The target was a DUF2262 domain-containing protein from Fusobacterium.

Target sequence: MEKLEEIHKEILNRNMDILKDFSLLYCLIEKVKDYTTHKLLKLKNDLWLEEDEKEVTKKDFKDRMKFTGFYVFSESANFYFDDSNLFLGHTIEVTVN

Starting nanobody, numbered sequentially like the target: QVQLVETGGGLVQAGGSLRLSCATSGFIPNIEEEGWYRQAPGKERELVASIVGEGITLYADSVKGRFTISRDNAKNTISLEMNSLKPDDTAVYYCNIHQEGRYGPTNWGQGTQVTVSS

This is the structural model for those sequences.
Amino acid sequence: MEKLEEIHKEILNRNMDILKDFSLLYCLIEKVKDYTTHKLLKLKNDLWLEEDEKEVTKKDFKDRMKFTGFYVFSESANFYFDDSNLFLGHTIEVTVN
Amino acid sequence: QVQLVETGGGLVQAGGSLRLSCATSGFIPNIEEEGWYRQAPGKERELVASIVGEGITLYADSVKGRFTISRDNAKNTISLEMNSLKPDDTAVYYCNIHQEGRYGPTNWGQGTQVTVSS
């Protein structure tokens, strides 16, 4: 299980390397998606299913999070995802600090 | 029962700004999600922005980049800062809170009217 604290530590240690190393960026995006899926999956299935919609699996939720960008600050980062209608047209913003 | 009270609405010109605040009448344990909703005449209530767990916020695509949701833990309030307001943002705005594992004070309050003139 990914923890926000561990992701934050990695960002602090590798800040400038993230901008130069696409493999590191992709790895961090995957970790952020795992954390976010862990936190939002229950909310989606408990409160945000449309009338005829089946429960969303962990894999399906994660796959529908489409990375759209990020900001890296001196001690934090923001990651942005399109929700692919998981929450009916919302942007998912994850702040790692 | 905990009550939610919305304040900060008003009449503004297009392009203007408003800041809404949501206060609770008491302690609310185990908050899983807290957010701002809006309802325009003849339309269904929609989620505008919410805070979910640690570090996650949701924004309706129609308001992203213009609205910011935040929580002040010292004052136990949730705020919605609204910038670059458009006539389409005209609605009654409500806050609401969802507690993990049980129904909390999810009754809708009276809300606060936001009216944006062109």
């Amino acid at each position: 299980m990914e923890k926000l604290e561990e992701i934050h530590k990695e960002i602090l240690n590798r800040n400038m390397d993230i901008l130069k190393d696409f493999s590191l960026l992709y790895c961090l995006i995957e970790k952020v998606k795992d954390y976010t899926t862990h936190k939002l999956l229950k909310l989606k299935n408990d409160l945000w299913l449309e009338e005829d919609e089946k429960e969303v699996t962990k894999k399906d939720f994660k796959d529908r999070m489409k990375f759209t960008g990020f900001y890296v600050f001196s001690e934090s980062a923001n990651f942005y995802f399109d929700d692919s209608n998981l929450f009916l047209g919302h942007t998912i913003e994850v702040t790692v600090n | 029962q905990v009550q939610l009270v919305e304040t900060g609405g008003g009449l503004v010109q297009a392009g203007g700004s408003l800041r809404l605040s949501c206060a609770t009448s008491g302690f609310i344990p185990n908050i899983e999600e807290e957010g701002w909703y809006r309802q325009a005449p003849g339309k269904e209530r929609e989620l505008v922005a919410s805070i979910v767990g640690e570090g996650i916020t949701l924004y309706a695509d129609s308001v992203k980049g213009r609205f910011t949701i935040s929580r002040d833990n010292a004052k136990n309030t949730i705020s919605l800062e609204m910038n670059s307001l458009k006539p389409d943002d005209t609605a009654v705005y409500y806050c609401n809170i969802h507690q993990e594992g049980r129904y909390g004070p999810t009754n809708w309050g009276q809300g606060t009217q936001v009216t944006v003139s062109s």

All structures and effects reported here are modelled predictions, plausible but not verified by experiment.

The first candidate, Leu58Gly in the binder's CDR2, was predicted to diminish binding sharply. Leu58 had rested against target Phe87 and Ile92, and with glycine the model found no reliable placement for the nanobody. Removing the side chain probably left this hydrophobic patch uncovered, so the starting sequence remained the working design.

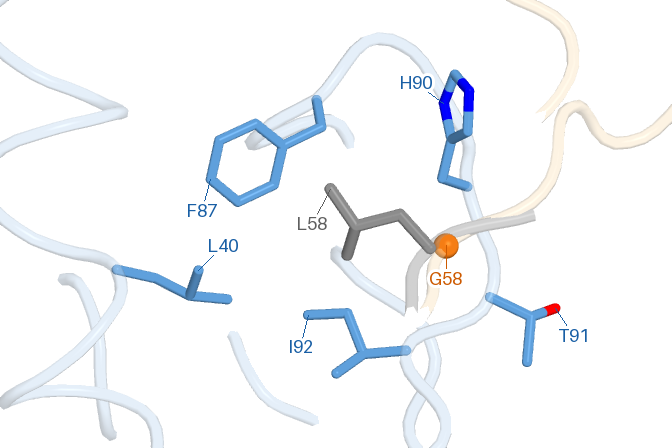
Leu58Gly near target Leu40, Phe87 and Ile92, with the old side chain in gray, the new residue in orange and target residues in blue. Throughout, dashed lines are the polar contacts of just the one model drawn; the text counts only contacts that most of the models share.

Thr106Asp, in CDR3, left predicted binding essentially unchanged. Neither threonine nor aspartate made lasting contact with the target, so the added charge apparently had little to act on. Binder Val52 lost touch with target Leu43 at no evident cost, and the mutation was not retained.

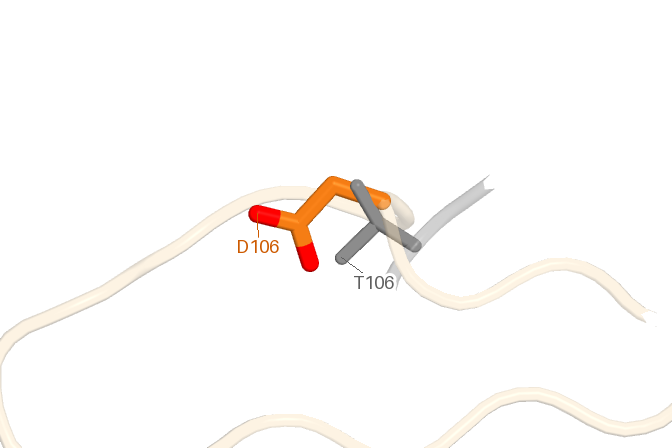
Thr106Asp, with no target residue close enough to be drawn.

The calculation strongly disfavored Leu58Ser. The leucine's contacts with target Phe87 and Ile92 gave way to an uncertain binding arrangement. Serine was presumably too short to reach these side chains, and its hydroxyl was a poor match for their nonpolar surfaces.

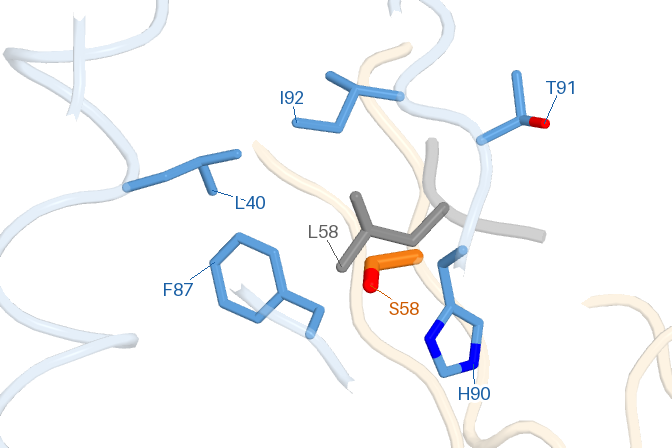
Leu58Ser beside target Leu40, Phe87, His90 and Ile92.

Leu58Asn was also predicted to diminish binding greatly, and no dependable complex emerged. Asparagine is close to leucine in size, but carries an amide that is costly to bury without hydrogen-bond partners. This suggested that target Phe87 and Ile92 required hydrophobic character as well as bulk.

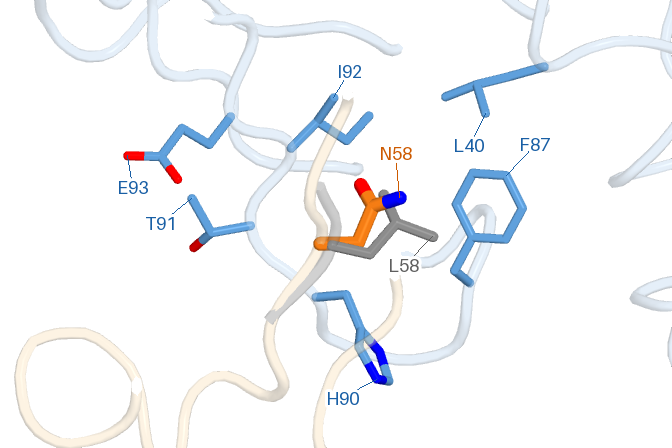
Leu58Asn laid onto the earlier design's pose, near target Leu40, Phe87 and Ile92.

With Gln99Glu, the calculation showed no clear preference. This CDR3 position formed no persistent target contact as either the amide or the acid, which probably explained its tolerance of a negative charge. The working design kept glutamine.

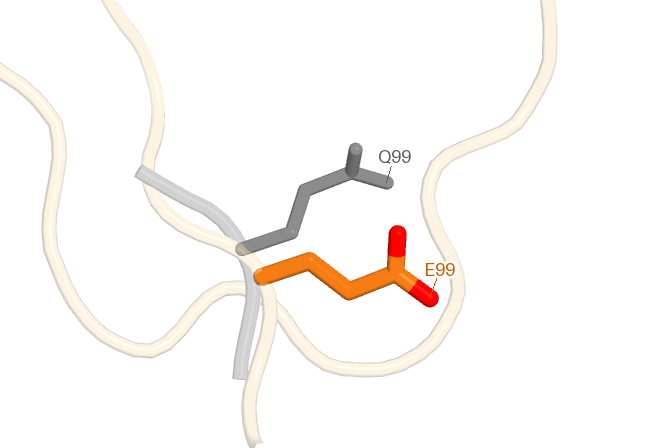
Gln99Glu, with no target residue within drawing range.

Leu58Met was neither favored nor disfavored by the calculation. Methionine preserved the contacts with target Phe87 and Ile92 and also reached target Leu40, while binder Glu54 lost its contact with target Leu4. A flexible, nonpolar chain of about leucine's size evidently fitted the patch, but it offered no net gain and was not adopted.

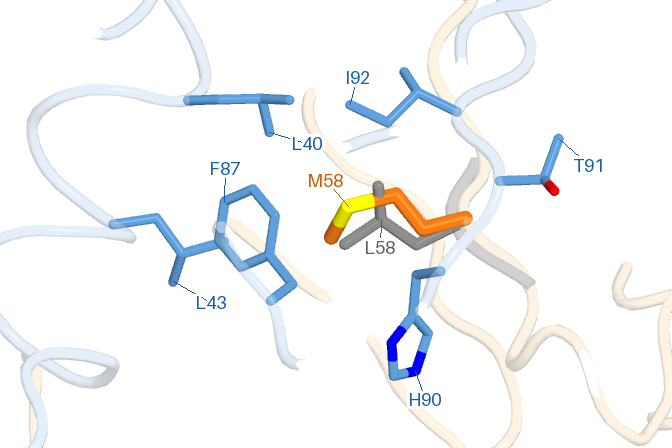
Leu58Met among target Leu40, Leu43, Phe87 and Ile92.

Ile56Glu, in CDR2, was predicted to diminish binding severely. Ile56 had nestled between the target's helical residues Tyr35, Thr36, Lys39 and Leu40 and its strand residue Val94. With glutamate, the nanobody could not be positioned with confidence. Although target Lys39 was nearby, the likely penalty was the burial of a carboxylate in a largely nonpolar pocket.

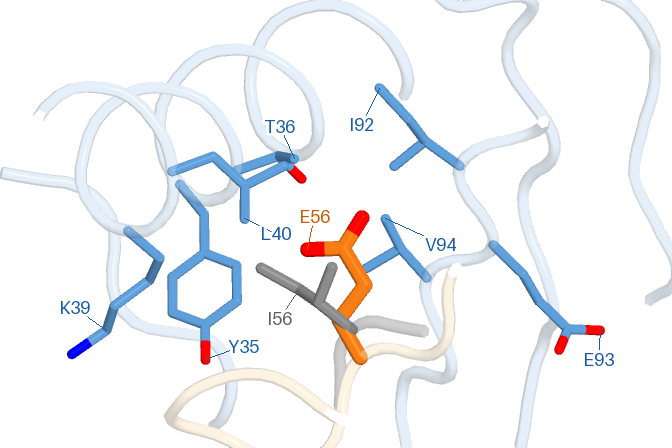
Ile56Glu laid onto the earlier design's pose, with target Tyr35, Thr36, Lys39, Leu40 and Val94.

The CDR2 charge reversal Glu54Lys made little difference to predicted binding. Lysine kept the contact with target Leu4 and the backbone hydrogen bond to target Tyr35, and added a salt bridge with target Glu5. Elsewhere, binder Glu32 came close to the like-charged target Asp46. That repulsion may have offset the new ion pair, or the pair may simply have been worth little in water. The mutation was not carried forward.

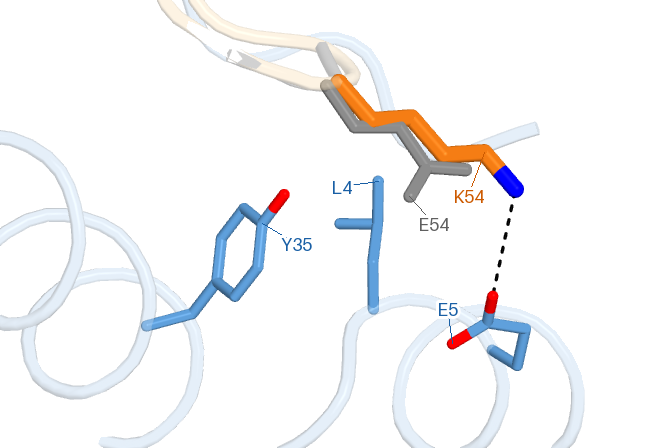
Leu4, Glu5 and Tyr35 of the target around the Glu54Lys mutation.

Leu58Tyr was heavily disfavored by the calculation. In place of the leucine's fit against target Phe87 and Ile92, the model gave no trustworthy binding mode. Since methionine had been tolerated, the rigid ring and its hydroxyl were probably too bulky or too polar for the available space.

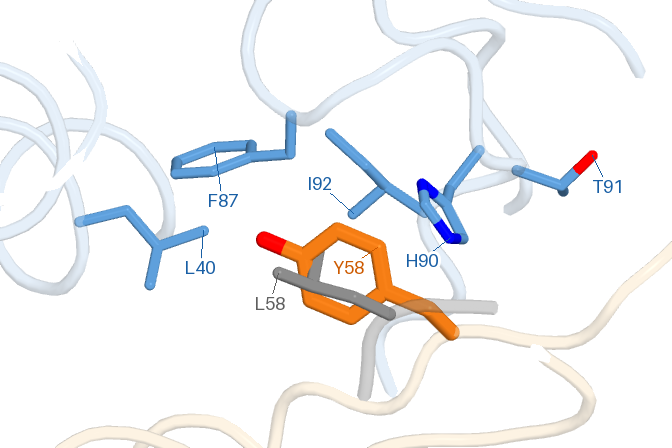
Leu58Tyr next to target Leu40, Phe87, His90 and Ile92.

For Ile56Asn, the prediction was a large drop in binding. The isoleucine's contacts in the pocket around target Tyr35, Leu40 and Val94 were not replaced by any well-defined arrangement. Because asparagine is neutral, charge alone seemed not to account for the glutamate result, and the loss of a hydrophobic side chain was the likelier common cause.

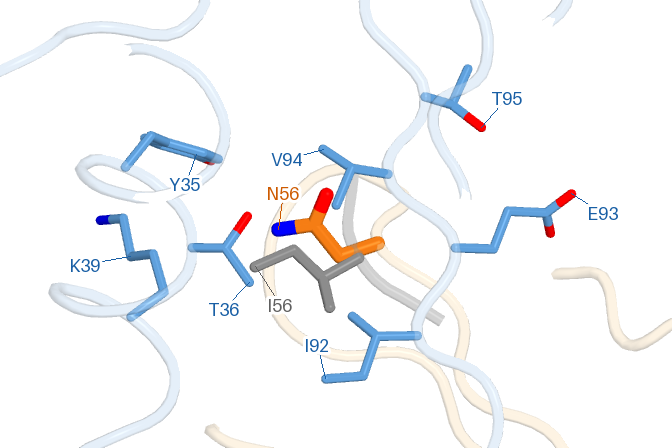
Ile56Asn laid onto the earlier design's pose, near target Tyr35, Thr36, Lys39 and Val94.

Leu58Pro was predicted to diminish binding drastically, and the nanobody's placement became uncertain. Proline's compact ring probably could not cover target Phe87 and Ile92 as leucine had. It may also have distorted the binder strand, in which the flanking Thr57 and Tyr59 formed backbone hydrogen bonds with target Glu93 and Thr91, respectively.

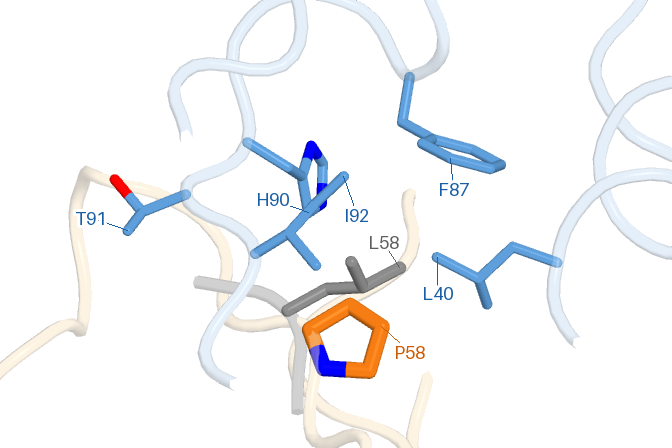
Leu58Pro alongside target Phe87, Thr91 and Ile92.

Gly55Ser, in CDR2, was predicted to boost binding and became the working design. Serine kept glycine's backbone hydrogen bond with target Thr95 and made no new contact of its own. Elsewhere, binder Arg102 gained a hydrogen bond to the backbone of target Asn45, and binder Glu32 settled against target Leu43, although close to the like-charged target Asp46. Binder Val52 lost target Leu43, and binder Glu54 lost its links to target Leu4 and Tyr35. Serine may have restricted the loop and slightly reseated the nanobody, but the contacts did not establish the cause.

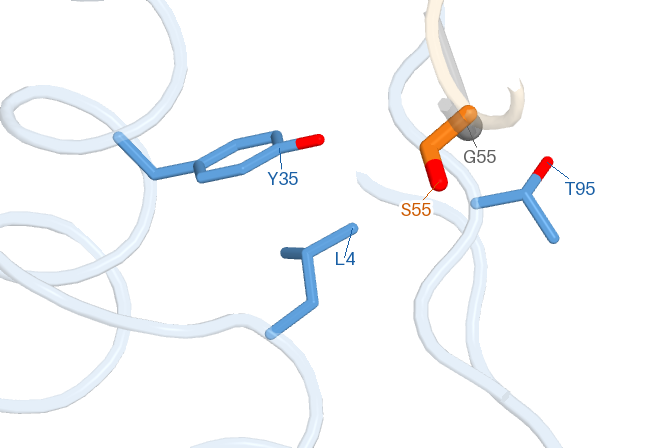
Gly55Ser with target Leu4, Tyr35 and Thr95.

Introduced into this serine-containing design, Ile56Asp was strongly disfavored by the calculation. No convincing complex formed once the isoleucine was gone from the pocket lined by target Tyr35, Thr36, Lys39, Leu40 and Val94. Like glutamate and asparagine, aspartate presumably gave up hydrophobic contact while bringing in a group that prefers water.

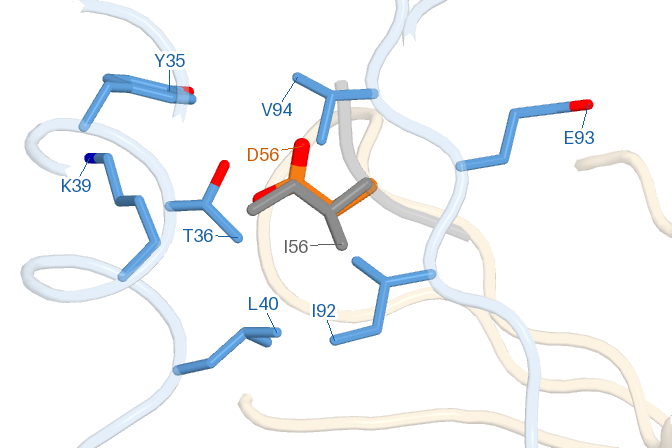
Ile56Asp laid onto the earlier design's pose, among target Tyr35, Thr36, Lys39, Leu40 and Val94.

Thr57Leu, also in CDR2, was predicted to diminish binding. The backbone hydrogen bond with target Glu93 survived, and leucine added a side-chain contact with that residue. However, binder Glu32 lost target Leu43, and binder Arg102 lost its hydrogen bond to target Asn45 and its close fit against target Asp46. The local gain apparently did not make up for these more distant losses, and threonine was kept.

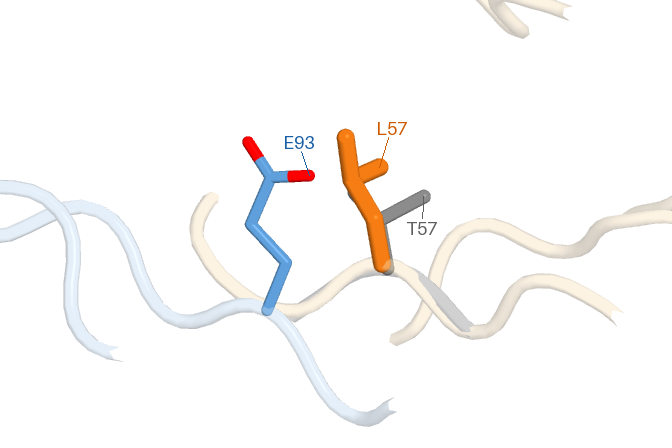
Thr57Leu opposite target Glu93.

The calculation likewise disfavored Thr57Tyr. Tyrosine maintained the backbone bond with target Glu93 but added no contact. Binder Glu32 moved away from target Leu43 and Asp46, and the bond from binder Arg102 to target Asn45 again disappeared. The small, beta-branched threonine may have suited this paired strand better than either larger residue, though the link to the distant changes was unclear.

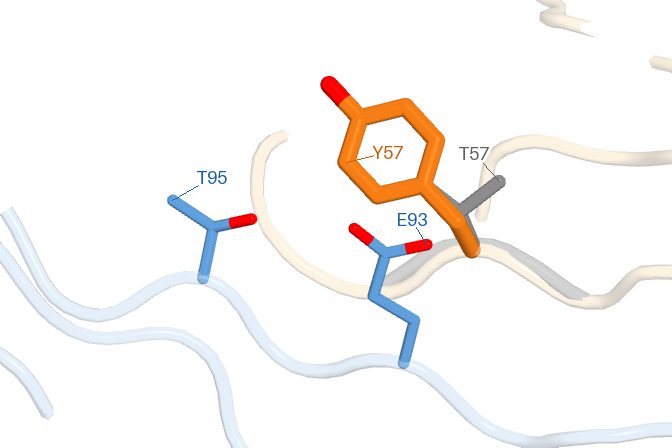
Thr57Tyr near target Glu93 and Thr95.

Arg102Tyr, in CDR3, was predicted to diminish binding substantially. Arginine had formed a salt bridge with target Glu55, donated a hydrogen bond to the backbone of target Asn45, and lain against target Asp46, to which its own backbone was also bonded. Tyrosine held no stable target contact. Binder Glu32 also withdrew from target Leu43 and Asp46, while binder Asp61 gained a contact with target Gly89. This acidic region probably called for a long, positively charged side chain, and arginine was retained.

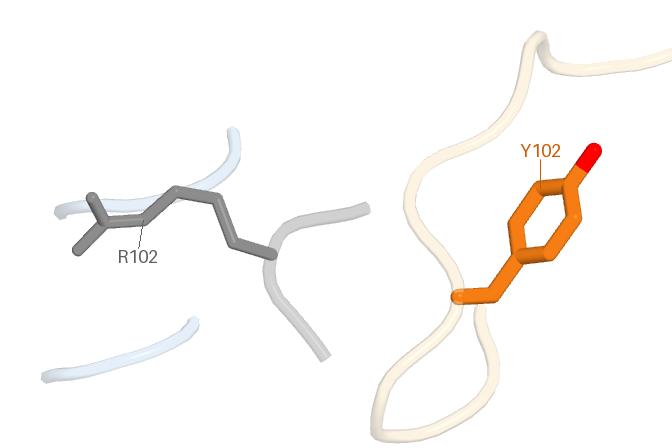
Arg102Tyr, with the old binder laid onto the new pose and no target residue close enough to be drawn.

Tyr59Asn, in CDR2, was favored by the calculation and entered the working design. Both residues made the same backbone hydrogen bond with target Thr91, and neither side chain had a persistent contact. Binder Glu33 gained a hydrogen bond to target Trp48, while binder Ala60 lost contact with target His90. The smaller residue may have allowed a subtle adjustment of the interface, but the local contacts did not explain the gain.

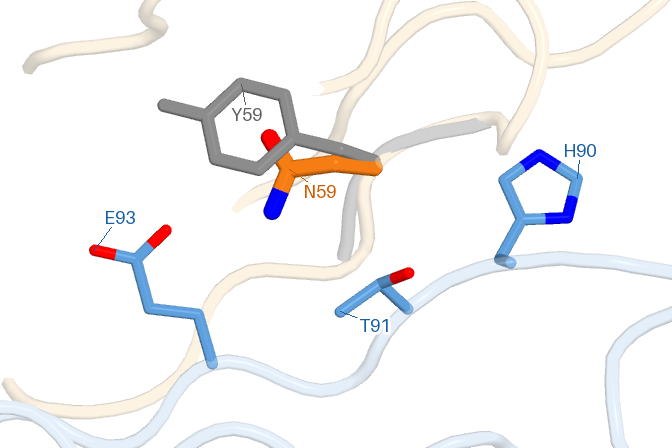
Tyr59Asn beside target His90, Thr91 and Glu93.

The best design overall carried Gly55Ser+Tyr59Asn. It was predicted to bind far better than the starting nanobody, and its interface was modelled with confidence.

Final sequence: QVQLVETGGGLVQAGGSLRLSCATSGFIPNIEEEGWYRQAPGKERELVASIVGESITLNADSVKGRFTISRDNAKNTISLEMNSLKPDDTAVYYCNIHQEGRYGPTNWGQGTQVTVSS

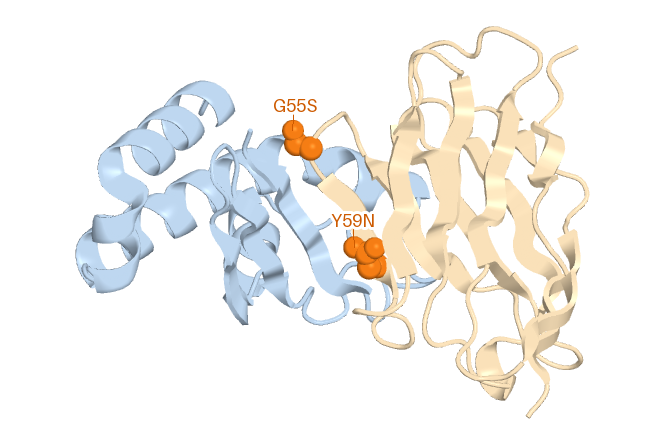
The final complex, with the target in pale blue, the binder in pale orange and the side chains that differ from the start as orange spheres.

Taken together, the predictions favored a binder whose CDR2 paired with the target's strand, through backbone hydrogen bonds from binder positions 55, 57 and 59 to target Thr95, Glu93 and Thr91. Serine, threonine and asparagine were the preferred residues among those tried there. Between them, the interface needed nonpolar anchors: isoleucine at binder position 56 for the pocket around target Tyr35, Leu40 and Val94, and leucine or methionine at 58 for target Phe87 and Ile92. Arginine at binder position 102 suited target Asn45, Asp46 and Glu55. Framework contacts, from binder Leu47 to target Trp48 and His90 and from binder Asp61 to target Gly89 and Thr91, extended the interface but were not tested by mutation.

The calculation argued against polar or acidic residues at binder position 56; glycine, proline, small polar residues or tyrosine at 58; larger side chains at 57; and trading the arginine at 102 for tyrosine. Charge changes at 54, 99 and 106 brought no predicted benefit. The favored route was to preserve the hydrophobic anchors, the strand pairing and the arginine, while exploring small polar residues at the backbone-bonded positions beside the anchors.